# Designing a minibinder against a DUF2461 domain-containing protein

The target is a DUF2461 domain-containing protein from Cytophagales.

Target sequence: MALFLLHKNDRSQTDPEPYKRRFGSGLVPGGRHAERAGYYLALSPDGQSWLRAGRFTPTPAELAAIRQEIHYSSDEFHRRIEDPELLRHFPNALDMSAPQLTRPPRGYAADDPELPWLKLKSFGVGRLFSDEEALGPDFIDRVVAGIAAARPWVEFLNTALHAE

Starting binder sequence: MTEDEELILAFRQYSLALNSLEDEEERKPIIKKIQEIYKKASPEARKFFEEDKKRFEKYKDILGGGFFVFFAQ

Co-folded model of the target and the binder:
Amino acid sequence: MALFLLHKNDRSQTDPEPYKRRFGSGLVPGGRHAERAGYYLALSPDGQSWLRAGRFTPTPAELAAIRQEIHYSSDEFHRRIEDPELLRHFPNALDMSAPQLTRPPRGYAADDPELPWLKLKSFGVGRLFSDEEALGPDFIDRVVAGIAAARPWVEFLNTALHAE
Amino acid sequence: MTEDEELILAFRQYSLALNSLEDEEERKPIIKKIQEIYKKASPEARKFFEEDKKRFEKYKDILGGGFFVFFAQ
């Protein structure tokens, strides 16, 4: 979550207004659907525009549900998150460098084949747009293409969350 | 970034947010912001907005559900 929300991490060197205003001057995006995976967009100068897709701050119950789906539907999970079309738009895939569990989640063995993904606390993909991309005449086409590429992943999560 | 370029980003961000919102109370301030942006914009930037509107209409079904926009100012 934080890595994709805070592209620029120099609040001591710049006005803290960017961090304060990420939620303070805008809408709470889609709040009536907060219990589901979705698509998230922010446009900002200095290469700080981004598109994200998935579930970034799942509750403990949502984490348990997502982990169950990964464990019991691992072939489908890998098909969706390793899809070449997804990776063309989101080449970093899930952020394996974000804070995560140091031990297996309760109920999962240390040798579970899916353990690296079961330990995640955030299940989203993201990409940055340059200012040239964000100002380009085809930007909206690119956003829609990214949404379409990420939709199978978002649907996997929403199946796990029973939100379809 | 020029003033027009900032207005193009803002127009896109508020227009995308509007297309993702169903609730009229959430939509009203977004519509007002779009109107303000349009009034400030040069004729050249307004032409850019008109092309964007065609794309928002083309993709309205895709952009209308399950989509969230954050304002990062």
């Amino acid at each position: 979550m934080a890595l994709f929300l805070l592209h620029k991490n120099d609040r001591s060197q710049t006005d803290p207004e960017p961090y304060k205003r990420r939620f303070g001057s805008g809408l709470v995006p889609g709040g009536r659907h907060a219990e589901r995976a979705g698509y998230y967009l922010a446009l900002s100068p200095d290469g700080q525009s981004w598109l994200r897709a998935g579930r970034f701050t799942p509750t403990p119950a949502e984490l348990a549900a997502i982990r169950q789906e990964i464990h019991y539907s691992s072939d489908e999970f890998h098909r969706r998150i390793e899809d070449p079309e997804l990776l063309r738009h989101f080449p970093n895939a899930l952020d394996m460098s974000a804070p995560q569990l140091t031990r297996p989640p309760r109920g999962y063995a240390a040798d579970d084949p899916e353990l690296p993904w079961l330990k995640l606390k955030s299940f989203g993909v993201g990409r940055l747009f340059s200012d040239e991309e964000a100002l380009g005449p085809d930007f909206i086409d690119r956003v829609v293409a990214g949404i379409a590429a990420a939709r199978p992943w978002v649907e996997f999560l929403n199946t796990a969350l029973h939100a379809e | 970034m020029t003033e027009d370029e900032e207005l193009i980003l803002a127009f896109r961000q508020y227009s995308l947010a509007l297309n993702s919102l169903e609730d009229e109370e959430e939509r009203k301030p977004i519509i007002k912001k779009i109107q303000e942006i349009y009034k400030k914009a040069s004729p050249e930037a307004r032409k850019f907005f008109e092309e964007d509107k065609k794309r928002f209409e083309k993709y309205k079904d895709i952009l209308g559900g399950g989509f969230f926009v954050f304002f990062a100012q």

All structures and binding effects described here were inferred by computation, not observed in experiments.

## The binder's strand and the target's sheet

In step 1, the Q13K, P29A, F68P variant showed essentially unchanged predicted binding. Phe68, in the binder's strand, had formed backbone hydrogen bonds with target Tyr39 and Leu41. Proline, which lacks a backbone NH, made no steady contact. In the first helix, Lys13 traded glutamine's hydrogen bond to the target's Leu43 backbone for contact with its Tyr19. Position 29 stayed off the interface, and the starting design remained the current lead.

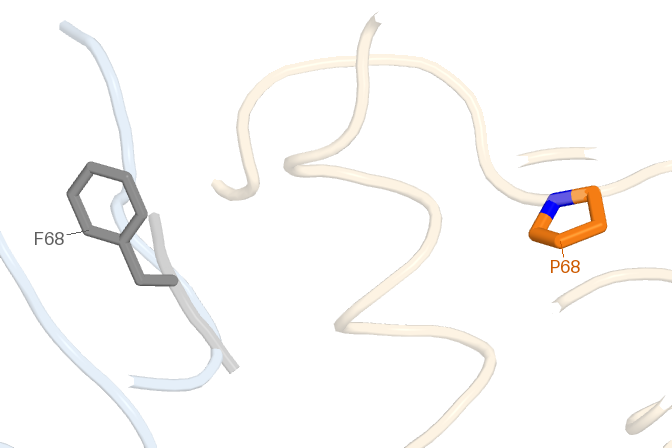
F68P, with no target residue near enough to draw; close-ups show old side chains in gray, new ones in orange and target residues in blue. In every panel, a dashed line is a polar contact in that particular model; only those that persist from model to model count as bonds in the text.

What F68N produced in step 2 was about the same predicted binding, so it was not kept. The binder shifted, and Asn68 formed backbone hydrogen bonds with target Ser25 and Gly26 instead of Tyr39 and Leu41. The new pairing may have compensated for the old.

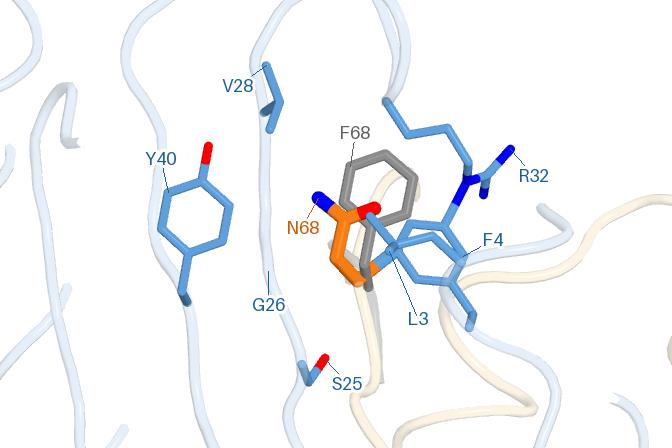
F68N with target Leu3, Phe4, Ser25 and Gly26.

Step 3 combined M1N, R12V and F70I, and the verdict was clear: the variant was predicted to bind far worse. Asn1 lost methionine's contacts with target Pro45 and Asp131. Arg12, in the first helix, had hydrogen-bonded to the backbone of target Ala134, Leu135 and Gly136, which a valine side chain cannot do. Just beyond the strand, Ile70 gave up phenylalanine's packing against target Tyr40 and Trp50 and its backbone bond to Leu41. Any of these losses could have contributed.

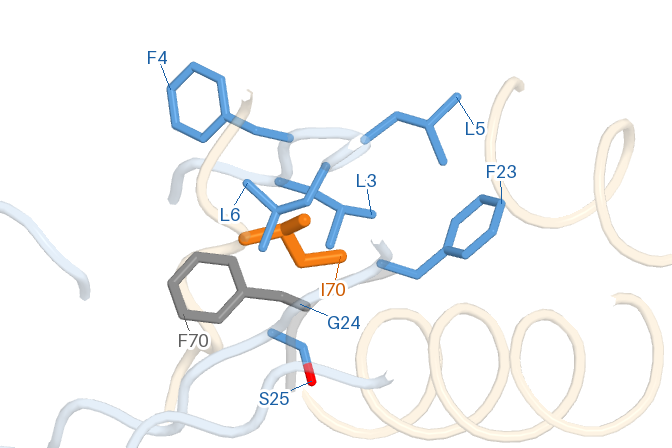
F70I with target Leu3, Leu5 and Gly24.

In step 4, the R12Y, F67Y, F70L variant showed greatly reduced predicted binding. No reliable pose emerged, leaving only the old contacts to reason from. Besides replacing Arg12 and Phe70, it added a hydroxyl to strand residue Phe67, which had nestled among target Tyr39, Leu41, Val143 and Ile147. Burying a polar group there could be costly.

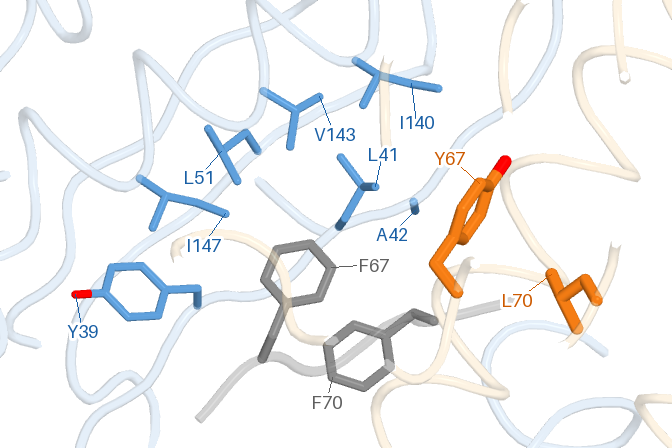
F67Y and F70L, overlaid on the earlier pose, with target Tyr39, Leu41, Val143 and Ile147.

What F68R produced in step 5 was little change in predicted binding, and the current lead stood. Arg68 lost the aromatic packing and the original strand pairing, but made a backbone hydrogen bond with target Gly26. Three very different replacements had now been tolerated, suggesting that phenylalanine was dispensable here.

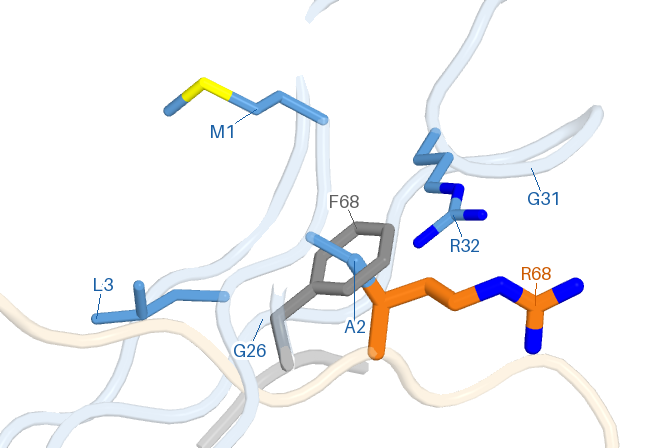
F68R with target Leu3, Gly26 and Arg32.

## The ends of the binder

Step 6 brought M1L: this variant was predicted to bind about as well as the current lead and was not adopted. At the binder's N-terminus, leucine touched target Pro45 and Asp131 just as methionine had, consistent with their similar size and nonpolar character.

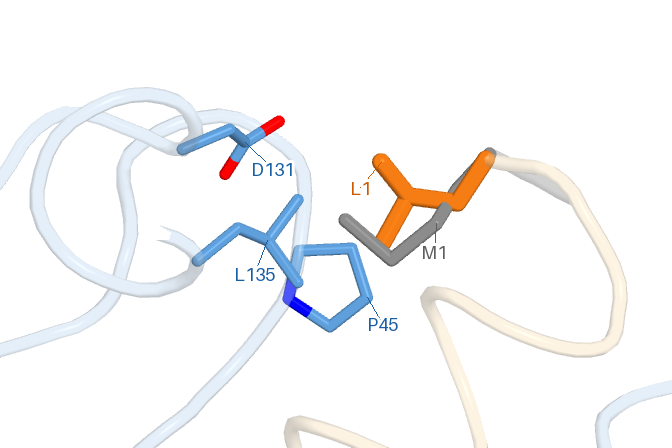
M1L with target Pro45, Asp131 and Leu135.

In step 7, the F71E variant showed roughly unchanged predicted binding and was also set aside. This residue in the binder's tail exchanged nonpolar contact with target Leu27 for a salt bridge to Arg21. Exposed salt bridges often contribute little because water competes for both charges.

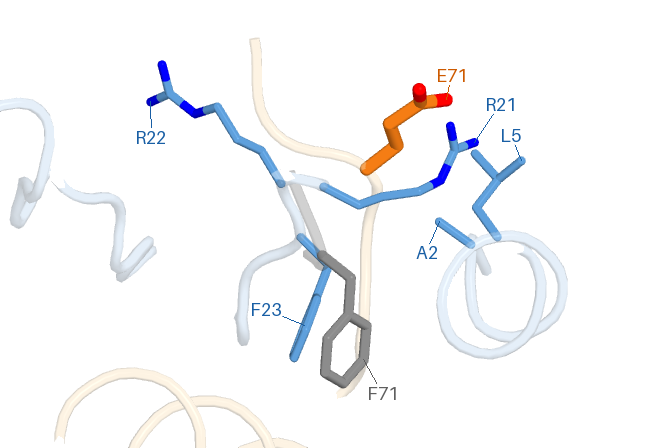
F71E with target Leu5, Arg21, Arg22 and Phe23.

## The binder's third helix

What R55L produced in step 8 was essentially unaltered predicted binding, leaving the current lead in place. Arg55, in the third helix, had rested on target Ile140 and formed a salt bridge with Asp141. Leucine touched both without a charge, which suggested that the salt bridge was not essential.

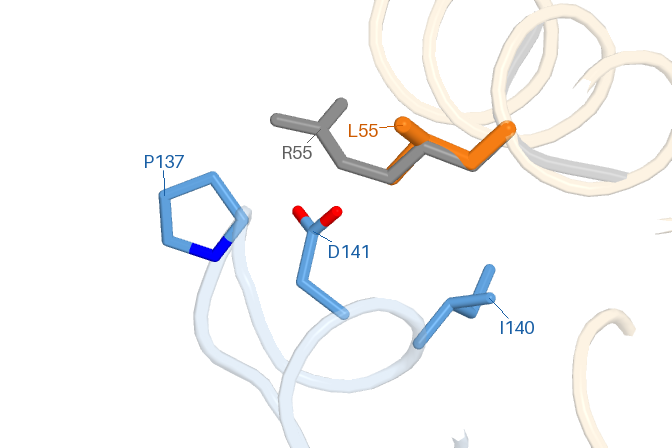
R55L with target Pro137, Ile140 and Asp141.

Step 9 joined L9V, Y59E and L63Q: this variant was predicted to bind far worse. No dependable pose was found. In the first helix, Leu9 had touched target Ala134 and Leu135. In the third, Tyr59 and Leu63 had both covered target Val144, and Tyr59 had hydrogen-bonded to Asp141. Glutamate might repel that aspartate, and glutamine is a poor cover for a nonpolar surface, but the effects could not be separated.

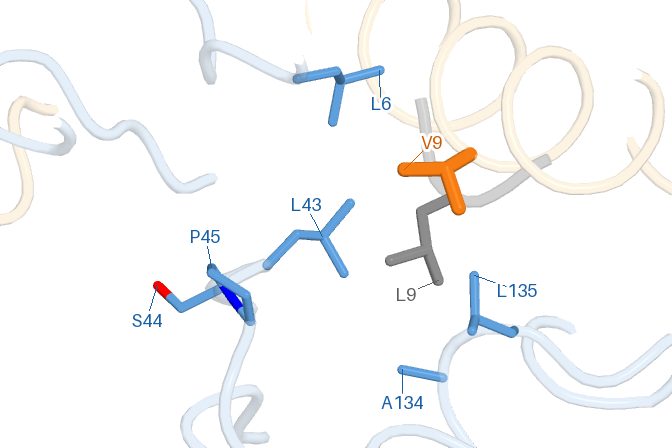
L9V with target Leu43, Pro45, Ala134 and Leu135.

In step 10, the L63V variant showed reduced predicted binding and was discarded. The shorter side chain only grazed target Val144, and the shifted binder lost the salt bridge from its Arg55. Leucine's reach and shape probably mattered, and valine is also less comfortable in a helix.

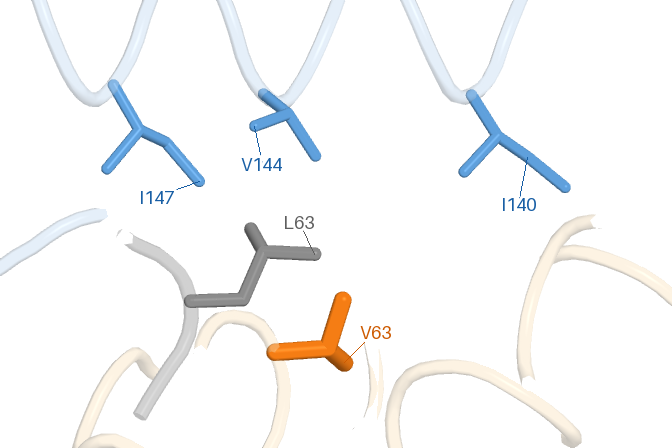
L63V with target Ile140, Val144 and Ile147.

## The strand and its surroundings

What F67L, F71L and Q73N together produced in step 11 was tighter predicted binding, and this variant became the current lead. Leu67 kept contact with target Tyr39 and Ile147, exchanging Leu41 and Val143 for Tyr40. In the tail, Leu71 left target Leu27 and merely brushed Leu5, while Asn73 reached target Lys8, where glutamine had made no steady contact. Binder Leu16 also gained contact with target Ile140. No single substitution could be credited.

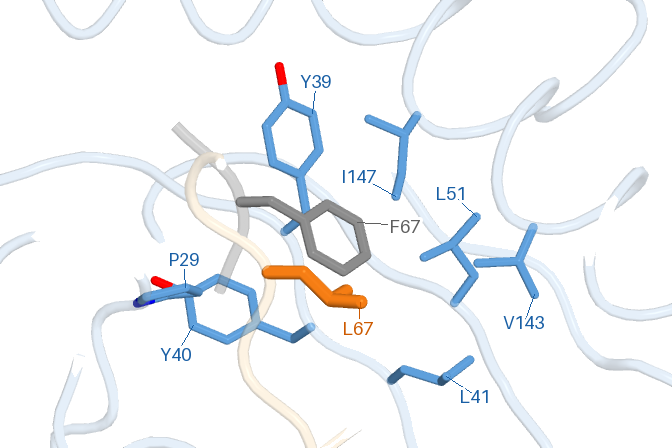
F67L with target Tyr39, Tyr40, Leu41 and Ile147.

Step 12 added L9Y, D23E and V69K: predicted binding stayed about the same, and none was kept. Tyr9 retained leucine's contacts, extended to target Leu43 and Ser44, and hydrogen-bonded to Asp131. Binder position 23 remained off the interface, and Lys69 lost valine's faint contact with target Leu41. Losses elsewhere, including the backbone bond from binder Gly66 to target Tyr39, may have offset the gains.

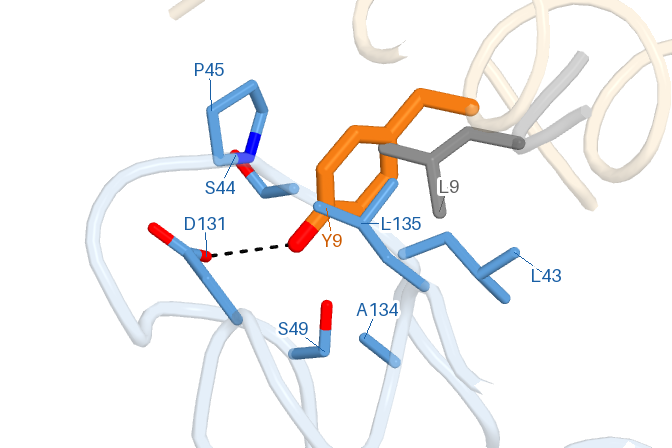
L9Y with target Leu43, Ser44, Pro45, Asp131 and Leu135.

In step 13, the G66K variant showed reduced predicted binding and was dropped. Gly66, in the loop leading into the strand, had made that backbone hydrogen bond with target Tyr39. Lysine lost it and brought a positive charge close to target Arg151. Both repulsion and the loss of glycine's backbone freedom were plausible causes.

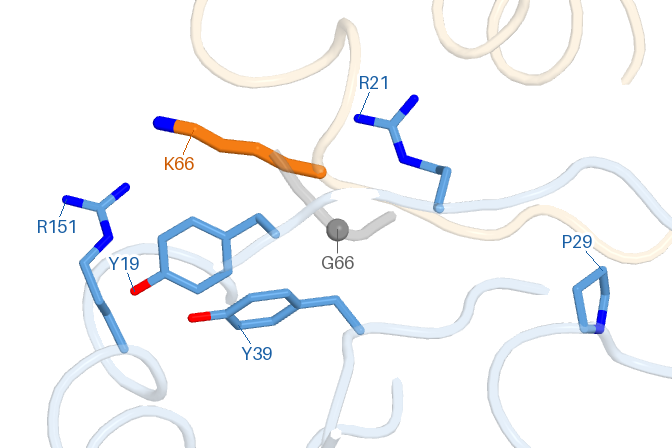
G66K with target Tyr39 and Arg151.

## The helical face

What R12D, E26R and A72T produced in step 14 was weaker predicted binding, so the current lead held. Arg12 had donated hydrogen bonds to the backbone of target Ala134 and Gly136 and lain against Phe139. Short, negative aspartate did neither, only skimming target Leu43 and Ile140. Arg26, in the second helix, stayed marginal, while Thr72 in the tail gained a hydrogen bond to target Ser44. Losing Arg12 seemed the likeliest cause, though it was not tested alone.

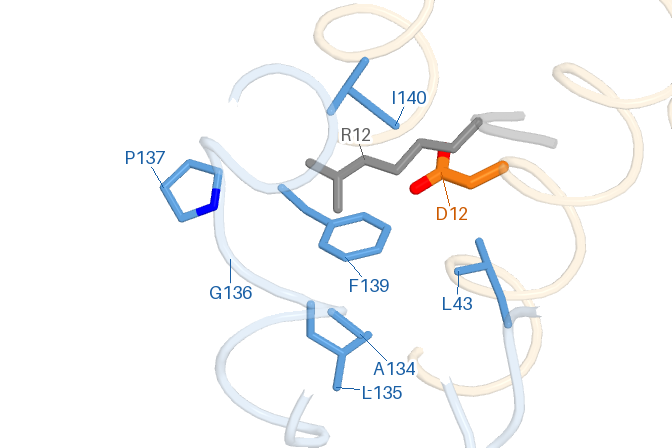
R12D with target Leu43, Ala134, Gly136, Phe139 and Ile140.

Step 15 combined E5D, I62M and L63F: the variant was predicted to bind worse and was not retained. Asp5, in the first helix, still touched target Leu135. In the third helix, Met62 and Phe63 both stayed on target Val144, but position 62 lost Ile147, and binder Gly66 lost its backbone bond. Since valine had also fared worse at position 63, shape may have mattered more than bulk alone.

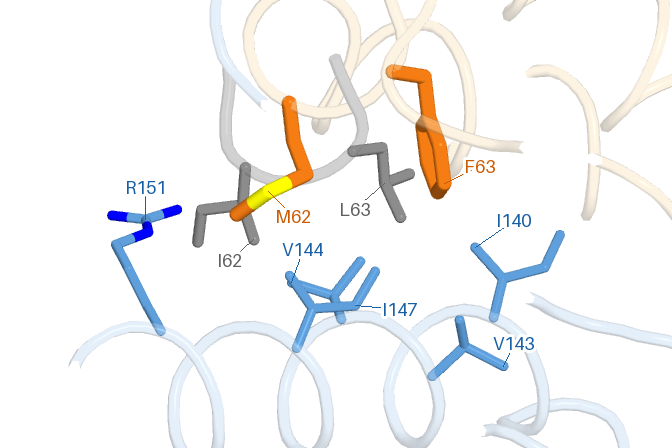
I62M and L63F with target Ile140, Val144 and Ile147.

In step 16, the R12W, V69N, F70Y variant showed sharply reduced predicted binding. Without a credible pose, the new contacts were unknown. Tryptophan cannot reproduce arginine's multiple hydrogen bonds, asparagine favors strands less than valine, and tyrosine added a hydroxyl to a ring that had rested against target Trp50. All three variants changing binder positions 12 and 70 together had now fared far worse.

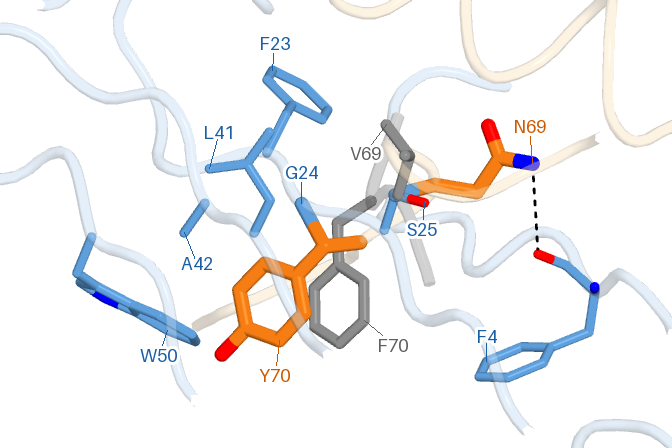
F70Y and V69N with target Phe23, Leu41, Ala42 and Trp50.

What L16F produced in step 17 was tighter predicted binding, making this variant the current lead. In the first helix, Leu16 had touched only target Ile140. Phenylalanine reached Leu41, Leu43, Phe139, Ile140 and Val143, while binder Asp52 and Tyr59 regained contact with Ile140. The larger ring probably filled a hydrophobic pocket between the target's sheet and helix, outweighing contacts lost by binder Leu9 and Ile62.

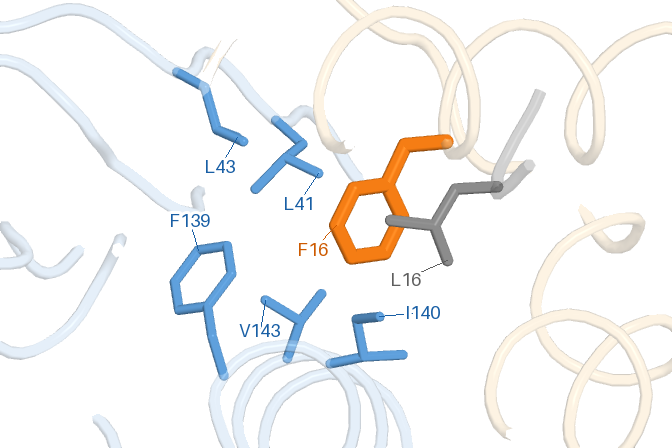
L16F with target Leu41, Leu43, Phe139, Ile140 and Val143.

Step 18 tested L18Y: the variant was predicted to bind about the same and was not kept. Although just two residues along the helix from binder Phe16, neither leucine nor tyrosine made steady target contact here, which probably explained the indifference.

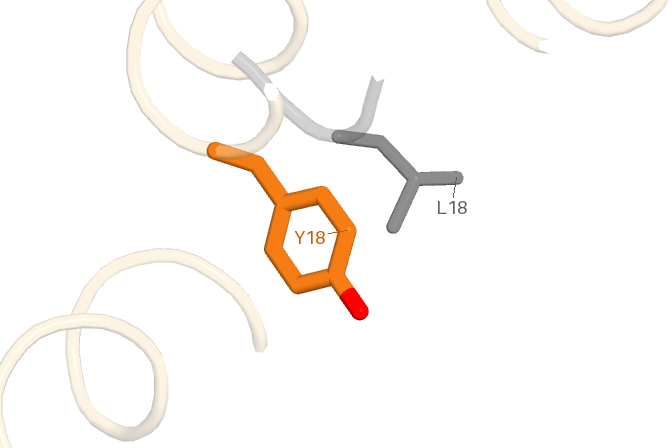
L18Y, with no target residue near enough to draw.

## What the target wants

The best design came from step 17. It carried L16F, F67L, F71L and Q73N and was predicted to bind better than the starting design, with a confidently modelled interface.

Final binder sequence: MTEDEELILAFRQYSFALNSLEDEEERKPIIKKIQEIYKKASPEARKFFEEDKKRFEKYKDILGGGLFVFLAN

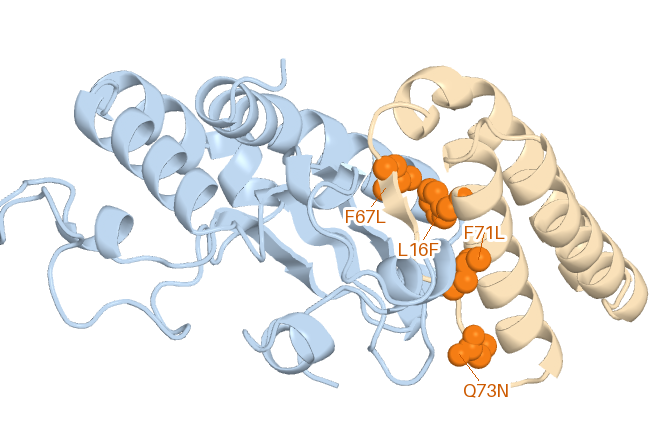
The final complex, with the target in pale blue, the binder in pale orange and side chains that differ from the start as orange spheres.

The predictions favored a large aromatic residue at binder position 16, filling the pocket formed by target Leu41, Leu43, Phe139, Ile140 and Val143. Along the target's helix, they favored Leu63 against Val144 and, less certainly, Tyr59 and Ile62 beside it. At the target's sheet, they favored Gly66 for its backbone bond to Tyr39, with nonpolar Leu67 following. Arg12, bonded to the backbone of target Ala134 to Gly136, and Phe70, against target Tyr40 and Trp50, appeared worth preserving, although neither was changed alone.

Binder positions 1, 18, 55, 68 and 71 tolerated at least one alternative. The predictions argued against shortening Leu63, placing a positive charge at position 66 near target Arg151, replacing Arg12 and Phe70 together and, more tentatively, putting polar side chains over the target's nonpolar helix face.